# Minibinder designs against an ArsR family regulator

The target was a DNA-binding transcriptional regulator of the ArsR family from Aquamicrobium, possibly just one domain of the protein.

Target sequence: MRAMKNILTEQAAAFLALTANSKRLEILSLLMREELSVNTLASLVGLSQSALSQHLAKLRCGGLVETRRERQTIYYSCNCRSVERLLCLMEDLFADRKAVRSLDTGT

Starting minibinder, 88 residues: SSPEEEEEALFAKWQRLYDGILAKIALADEEDLSPEELEAYRQLFLQRLEQMLAQGPPPEFRREIEAQMAYLREAIRENRERMRRAAQ

Predicted starting complex, target first:
């Protein structure tokens, strides 16, 4: 029983750790919409290729992104259902936060 | 197996090797390690990347490995300077 509970919470913590970074969330959001090369993705998120490659390696090792090779170009995509649901939840939670804080301060 | 299947298998092998070491590099950077621990891990990562280069990776992985080695050398240099200043 304890081992089964620890495995479940460890899996949840690992997923959260992979997503608990603003750049990794931005990367995942972009890759949910479209397959992108490393060069294009680095430009879009404002990272060096070295820093981006490290983030992508964590995401791929965690099973959140996939790769496809075309000639000498590597493309990334995200089709992970858990990521899709997380991003939808984050939109639901934070889409109104700015508006709510504005109402608090004088609307 | 066809030459195309052999090429894809080789690429997949290198993708796994590369992702494995990069994930560890990123993990070490994100953990709360002492400067001495971080130095030790980064030296091990450099050794592993050098071994990978010696195996003759495909050109796309060779460029990526070289970039990561450059990152690690600079990161080690900066960490050592930080430790030196703290000791003064």
């Amino acid at each position: 029983m304890r081992a089964m509970k620890n495995i479940l919470t460890e899996q949840a913590a690992a997923f959260l750790a992979l997503t608990a970074n603003s750049k990794r969330l931005e990367i995942l959001s972009l890759l949910m919409r479209e397959e992108l090369s490393v060069n294009t993705l680095a430009s879009l998120v404002g990272l060096s290729q070295s820093a981006l490659s490290q983030h992508l390696a964590k995401l791929r090792c965690g099973g959140l992104v996939e790769t496809r090779r075309e000639r000498q170009t590597i493309y990334y995509s995200c089709n992970c259902r858990s990521v899709e649901r997380l991003l939808c939840l984050m939109e639901d939670l934070f889409a109104d936060r700015k508006a709510v804080r504005s109402l608090d301060t004088g609307t | 197996s066809s030459p195309e299947e052999e090429e894809e298998a080789l690429f997949a092998k290198w993708q796994r090797l590369y992702d494995g070491i990069l994930a560890k590099i990123a993990l070490a950077d994100e953990e709360d390690l002492s400067p001495e621990e971080l130095e030790a891990y980064r030296q091990l990562f450099l050794q592993r990347l050098e071994q990978m280069l010696a195996q003759g990776p495909p050109p796309e992985f060779r460029r990526e490995i070289e970039a990561q080695m450059a990152y690690l050398r600079e990161a080690i240099r900066e960490n050592r300077e930080r430790m030196r200043r703290a000791a003064q």

The site was a largely helical, positively charged surface that included target R24, the stretch from S50 to C61, and the strand residues R69 and I74. The binder met it with its first and third helices. All structures and binding effects described here were computed, not measured.

## 1. L27D and E60G

The replacements L27D and E60G were predicted to be strongly stabilizing for binding. On binder helix 1, L27 had no steady contact, whereas D27 formed a salt bridge with target K58. On helix 3, G60 gave up the bridge from E60 to target R69. The new charge pair plausibly helped, though neither replacement was tried alone. This design became the current lead.

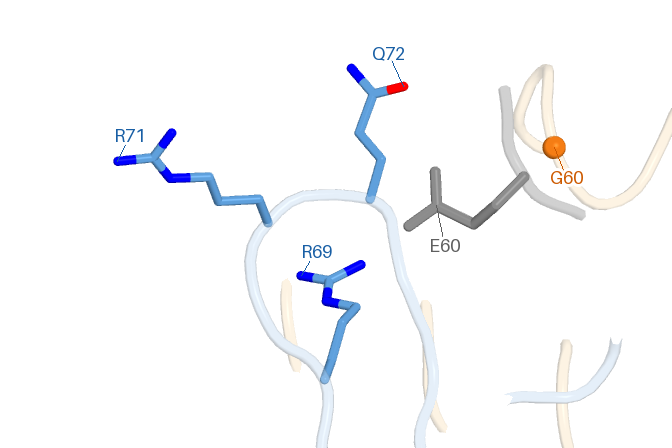
E60G near target R69, R71 and Q72, with the old side chain gray, the new one orange and target residues blue. Each close-up shows one of several predicted models, with close polar atoms joined by dashes; the discussion ignores those that don't recur across predictions.

## 2. F11Q, D19P and E64D

Here F11Q, D19P and E64D were examined, and predicted binding was greatly diminished. No reliable bound arrangement emerged. Binder F11 had rested against target R69 and I74, D19 had touched A57 and paired with R60, and E64 had grazed S53. Losing the aromatic ring or putting proline inside a helix could each have been costly.

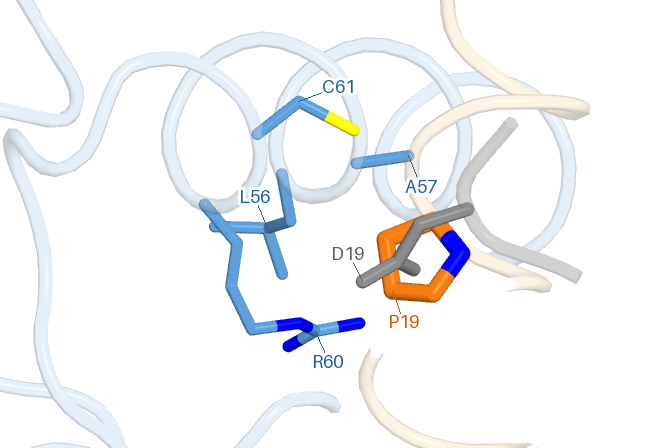
D19P, laid onto the earlier design's pose, with target L56, A57, R60 and C61.

## 3. E8W and Q15M

The takeaway for E8W and Q15M was that modelled binding deteriorated sharply. Binder E8 had formed a salt bridge with target R69, and Q15 had lain against R60. The new design could not be placed with confidence. Two hydrophobic side chains may have been poor partners for these arginines.

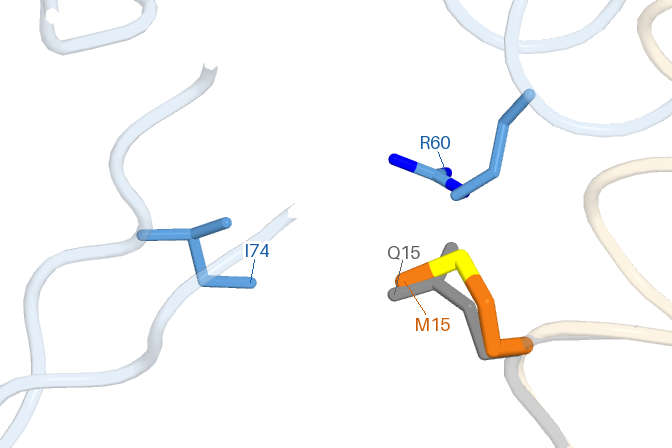
Q15M, laid onto the earlier design's pose, with target R60 and I74.

## 4. A26Y and D29L

With A26Y and D29L, the complex was predicted to be far looser than with the current lead. Binder A26 had sat against target Q54 and K58, while D29 had only brushed Q54. No dependable pose was found. Tyrosine might have crowded the alanine's space, or leucine might have suited the polar surroundings poorly.

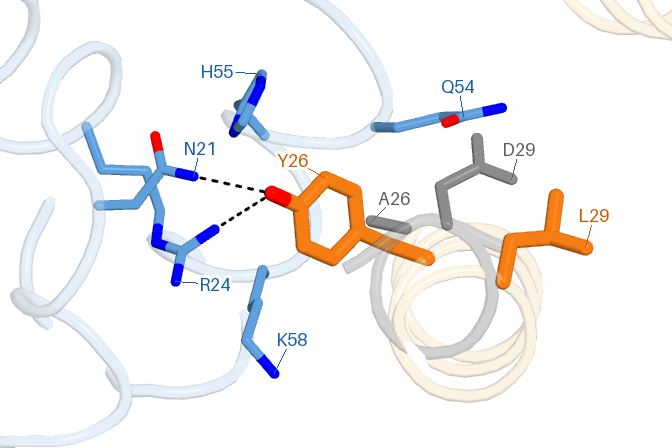
A26Y and D29L with target N21, R24, Q54, H55 and K58.

## 5. A23V

The outcome of A23V was a predicted gain in binding. Binder A23 had touched only target K58 in the current lead, but valine reached A57 and C61 as well. Binder D19 also gained contact with C61. The two extra methyl groups probably filled spare room on this less polar patch. V23 was carried forward in the new lead.

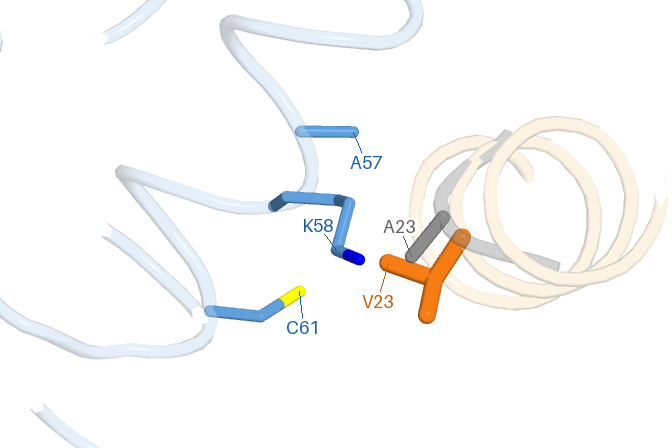
A23V with target A57, K58 and C61.

## 6. L22F, D29N and E30R

For L22F, D29N and E30R, the computed verdict was a large loss, and the binder's placement became uncertain. Binder L22 had nestled against target S53, Q54 and A57, D29 had skimmed Q54, and E30 had bridged to R24 and K58. Arginine facing two positive residues was a likely source of repulsion, although the bulkier phenylalanine could also have contributed.

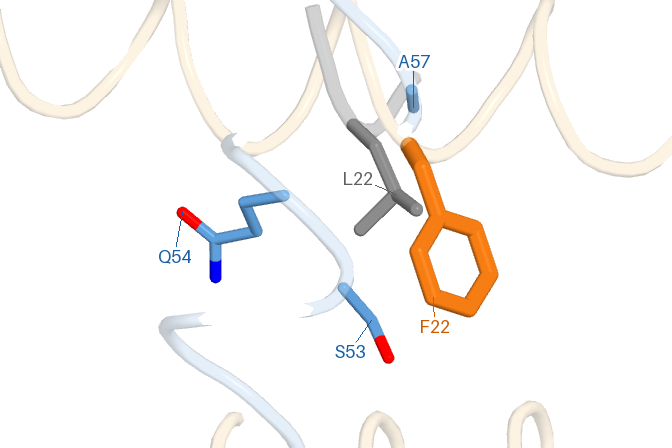
L22F with target S53, Q54 and A57.

## 7. A26N and A67M

The replacements A26N and A67M were predicted to be neutral for binding. Binder N26 hydrogen-bonded to target K58, where alanine had simply touched it. M67 lay against target Q49 and S50, where alanine had scarcely reached S50. Binder E30 gained a hydrogen bond to target N21, but F11 lost contact with I74. The current lead stayed.

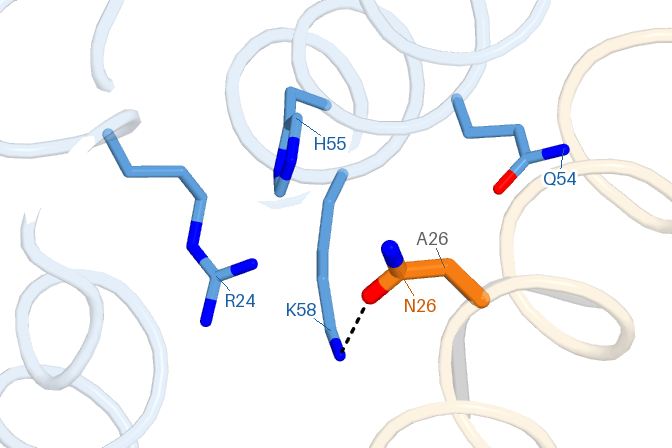
A26N with target R24, Q54, H55 and K58.

## 8. I25S and Q68K

Here I25S and Q68K were examined, and predicted binding was much diminished. Binder S25 hydrogen-bonded to target Q54, which isoleucine had only grazed. K68 still bonded to Q54 but lost glutamine's contact with target S50, including a backbone hydrogen bond.

Binder A26 and D29 gained contacts with Q54, and Y71 with S50. However, the bridge from binder E8 to target R69 disappeared, as did the hydrogen bond from E64 to S53. The losses apparently outweighed the additions, and lysine brought positive charge toward an already positive surface.

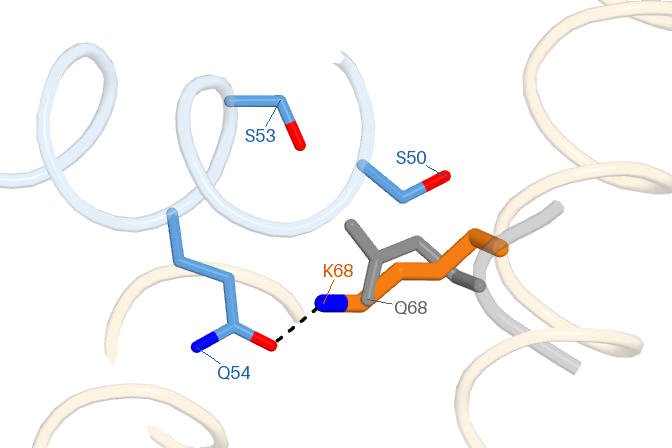
Q68K with target S50, S53 and Q54.

## 9. A67M

The takeaway for A67M alone was that modelled binding held steady. Methionine again extended alanine's faint contact with target S50 to cover both Q49 and S50. These polar residues probably offered little reward for a hydrophobic side chain.

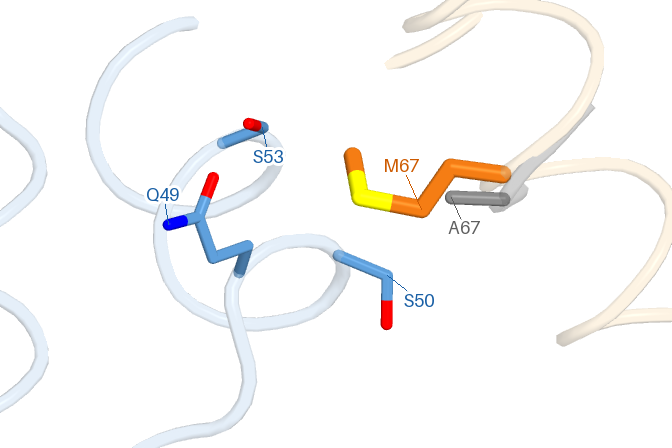
A67M with target Q49, S50 and S53.

## 10. A26N

With A26N alone, the predicted complex was about as tight as with the current lead. Asparagine kept alanine's contact with target K58 and added hydrogen bonds to R24 and K58, while binder E30 bonded to target N21. Such bonds may only have replaced ones that these groups would otherwise make with water.

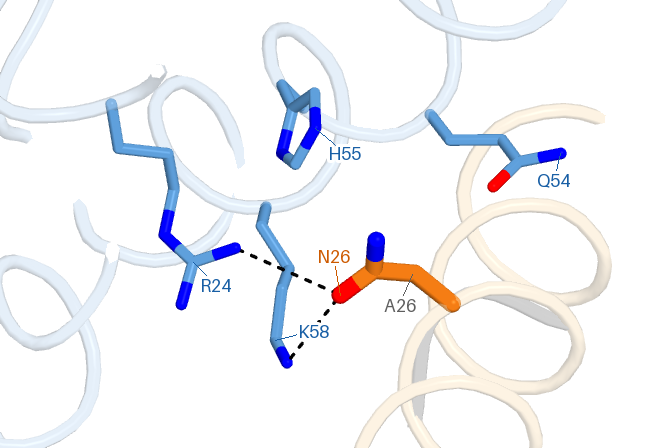
A26N with target R24, Q54, H55 and K58.

## 11. K13R

The outcome of K13R was no real change in predicted binding. Neither side chain at this helix 1 position had a steady target contact, and the binder's charge was preserved.

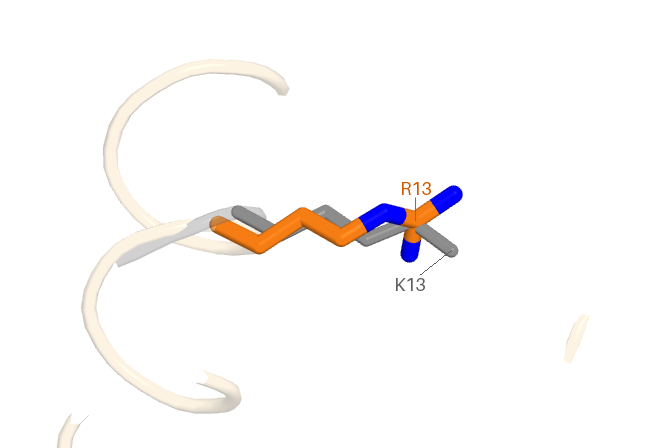
K13R, with no target residue close enough to be drawn.

## 12. L22M

For L22M, the computed verdict was a loss. Methionine kept leucine's contacts with target Q54 and A57 but not with S53, which binder Y18 now touched instead. Branched leucine probably fitted this spot better than the slimmer, more flexible methionine.

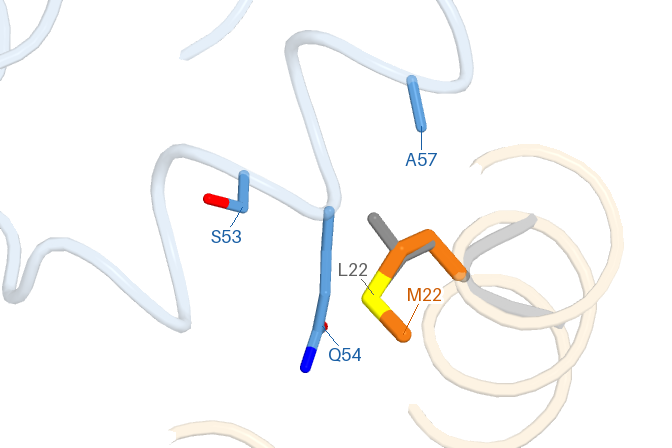
L22M with target S53, Q54 and A57.

## 13. A26L and E64D

The replacements A26L and E64D were predicted to be neutral for binding. Leucine spread alanine's contact from target K58 to Q54 and H55 as well. The shorter D64 lost glutamate's hydrogen bond to target S53, and binder E30 lost its bridge to K58. These effects may have cancelled, or each may have been small.

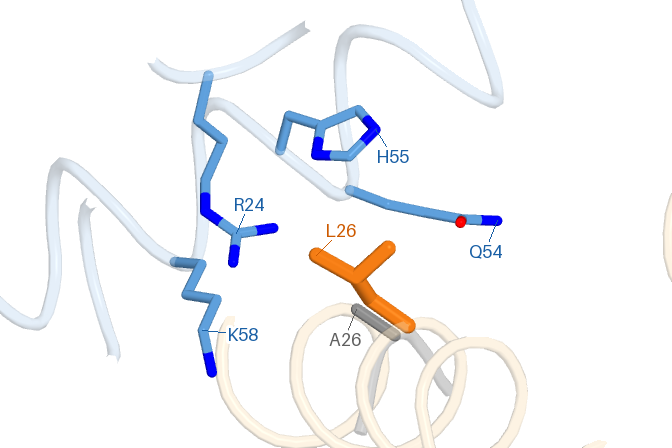
A26L with target R24, Q54, H55 and K58.

## 14. E30G

Here E30G was examined, and predicted binding was severely diminished. Glutamate had formed salt bridges with target R24 and K58, and glycine made no steady contact. Since design 13 had tolerated losing the K58 bridge, the pairing with R24 may have mattered more. Glycine could also have loosened the binder's helix.

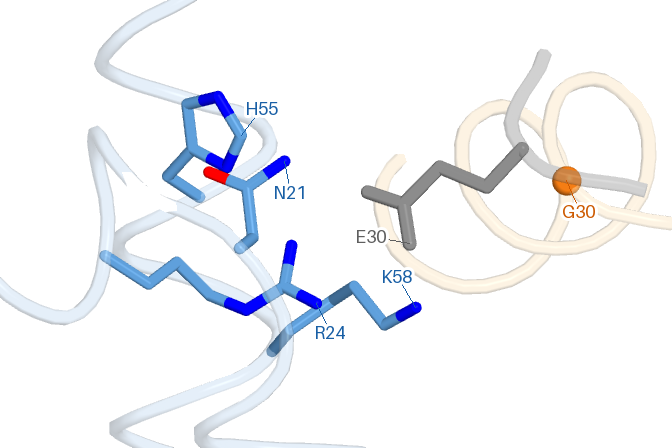
E30G with target N21, R24, H55 and K58.

## 15. F11Y, A26Y and D29L

The takeaway for F11Y, A26Y and D29L was that modelled binding deteriorated steeply. Binder F11 had contacted target R69 and I74, A26 had met K58, and D29 had lightly touched Q54. No trustworthy pose remained. A26Y and D29L had fared similarly in design 4, so F11Y was not needed to explain the result.

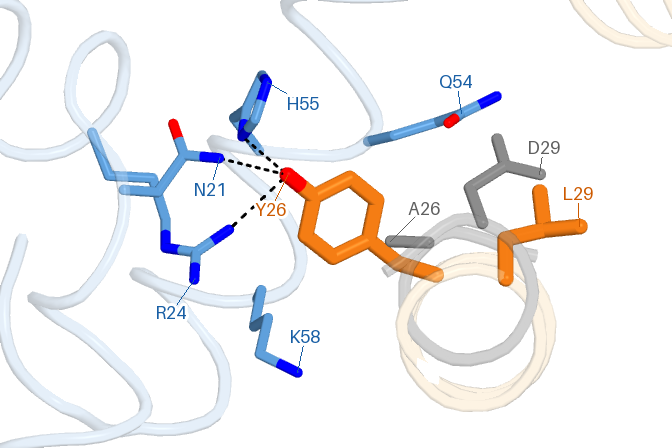
A26Y and D29L with target N21, R24, Q54, H55 and K58.

## 16. E8D, Y18L and M69K

With E8D, Y18L and M69K, the complex was predicted to be tighter than with the current lead. Binder D8 preserved the salt bridge to target R69. Binder positions 18 and 69 had no steady target contact before or after, while Y71 gained contact with target Q54. The contacts did not clearly explain the gain. All three replacements were carried into the new lead.

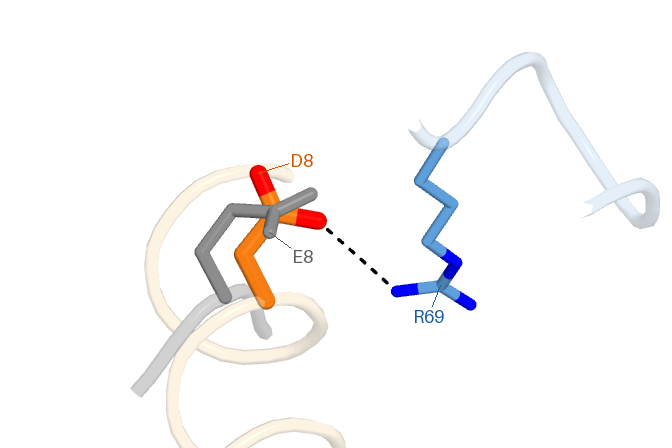
E8D with target R69.

## 17. F11Y, V23T and D27N

The outcome of F11Y, V23T and D27N was a predicted loss of binding. Binder Y11 kept contact with target R69 but lost I74. The more polar T23 only skimmed target A57, K58 and C61, against which valine had sat closely. N27 reduced the salt bridge with target K58 to a hydrogen bond. Any of these could have contributed, and the current lead was retained.

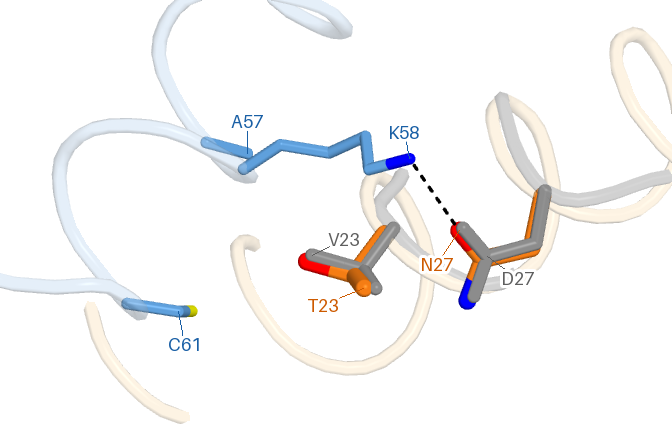
V23T and D27N with target A57, K58 and C61.

## The best design and what the target wants

Design 16 was the best overall, with a confidently modelled interface and far better predicted binding than the start. It carried E8D, Y18L, A23V, L27D, E60G and M69K.

Final sequence: SSPEEEEDALFAKWQRLLDGILVKIADADEEDLSPEELEAYRQLFLQRLEQMLAQGPPPGFRREIEAQKAYLREAIRENRERMRRAAQ

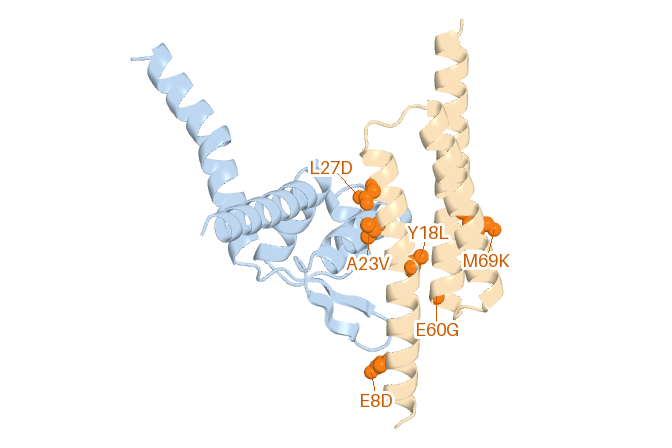
The final complex, with the target pale blue, the binder pale orange and side chains that differ from the start as orange spheres.

The predictions favored acidic side chains along binder helix 1, facing the target's positive charges: D8 with R69, D19 with R60, D27 with K58 and E30 with R24. Between them, they favored well-fitted hydrophobic residues: F11 against target R69 and I74, L22 against S53, Q54 and A57, and V23 against A57, K58 and C61. On helix 3, binder Q68 supplied hydrogen bonds to target S50 and Q54. Single replacements supported L22, V23 and E30, while the other preferences rested on contacts and combined changes.

Extra contacts from binder positions 26 and 67 brought no predicted benefit. The predictions argued against removing the acid at binder position 30, using methionine at 22, or combining tyrosine at 26 with leucine at 29. More tentatively, they favored keeping proline out of helix 1, bulky hydrophobic residues out of position 8, and positive charges away from this positively charged site.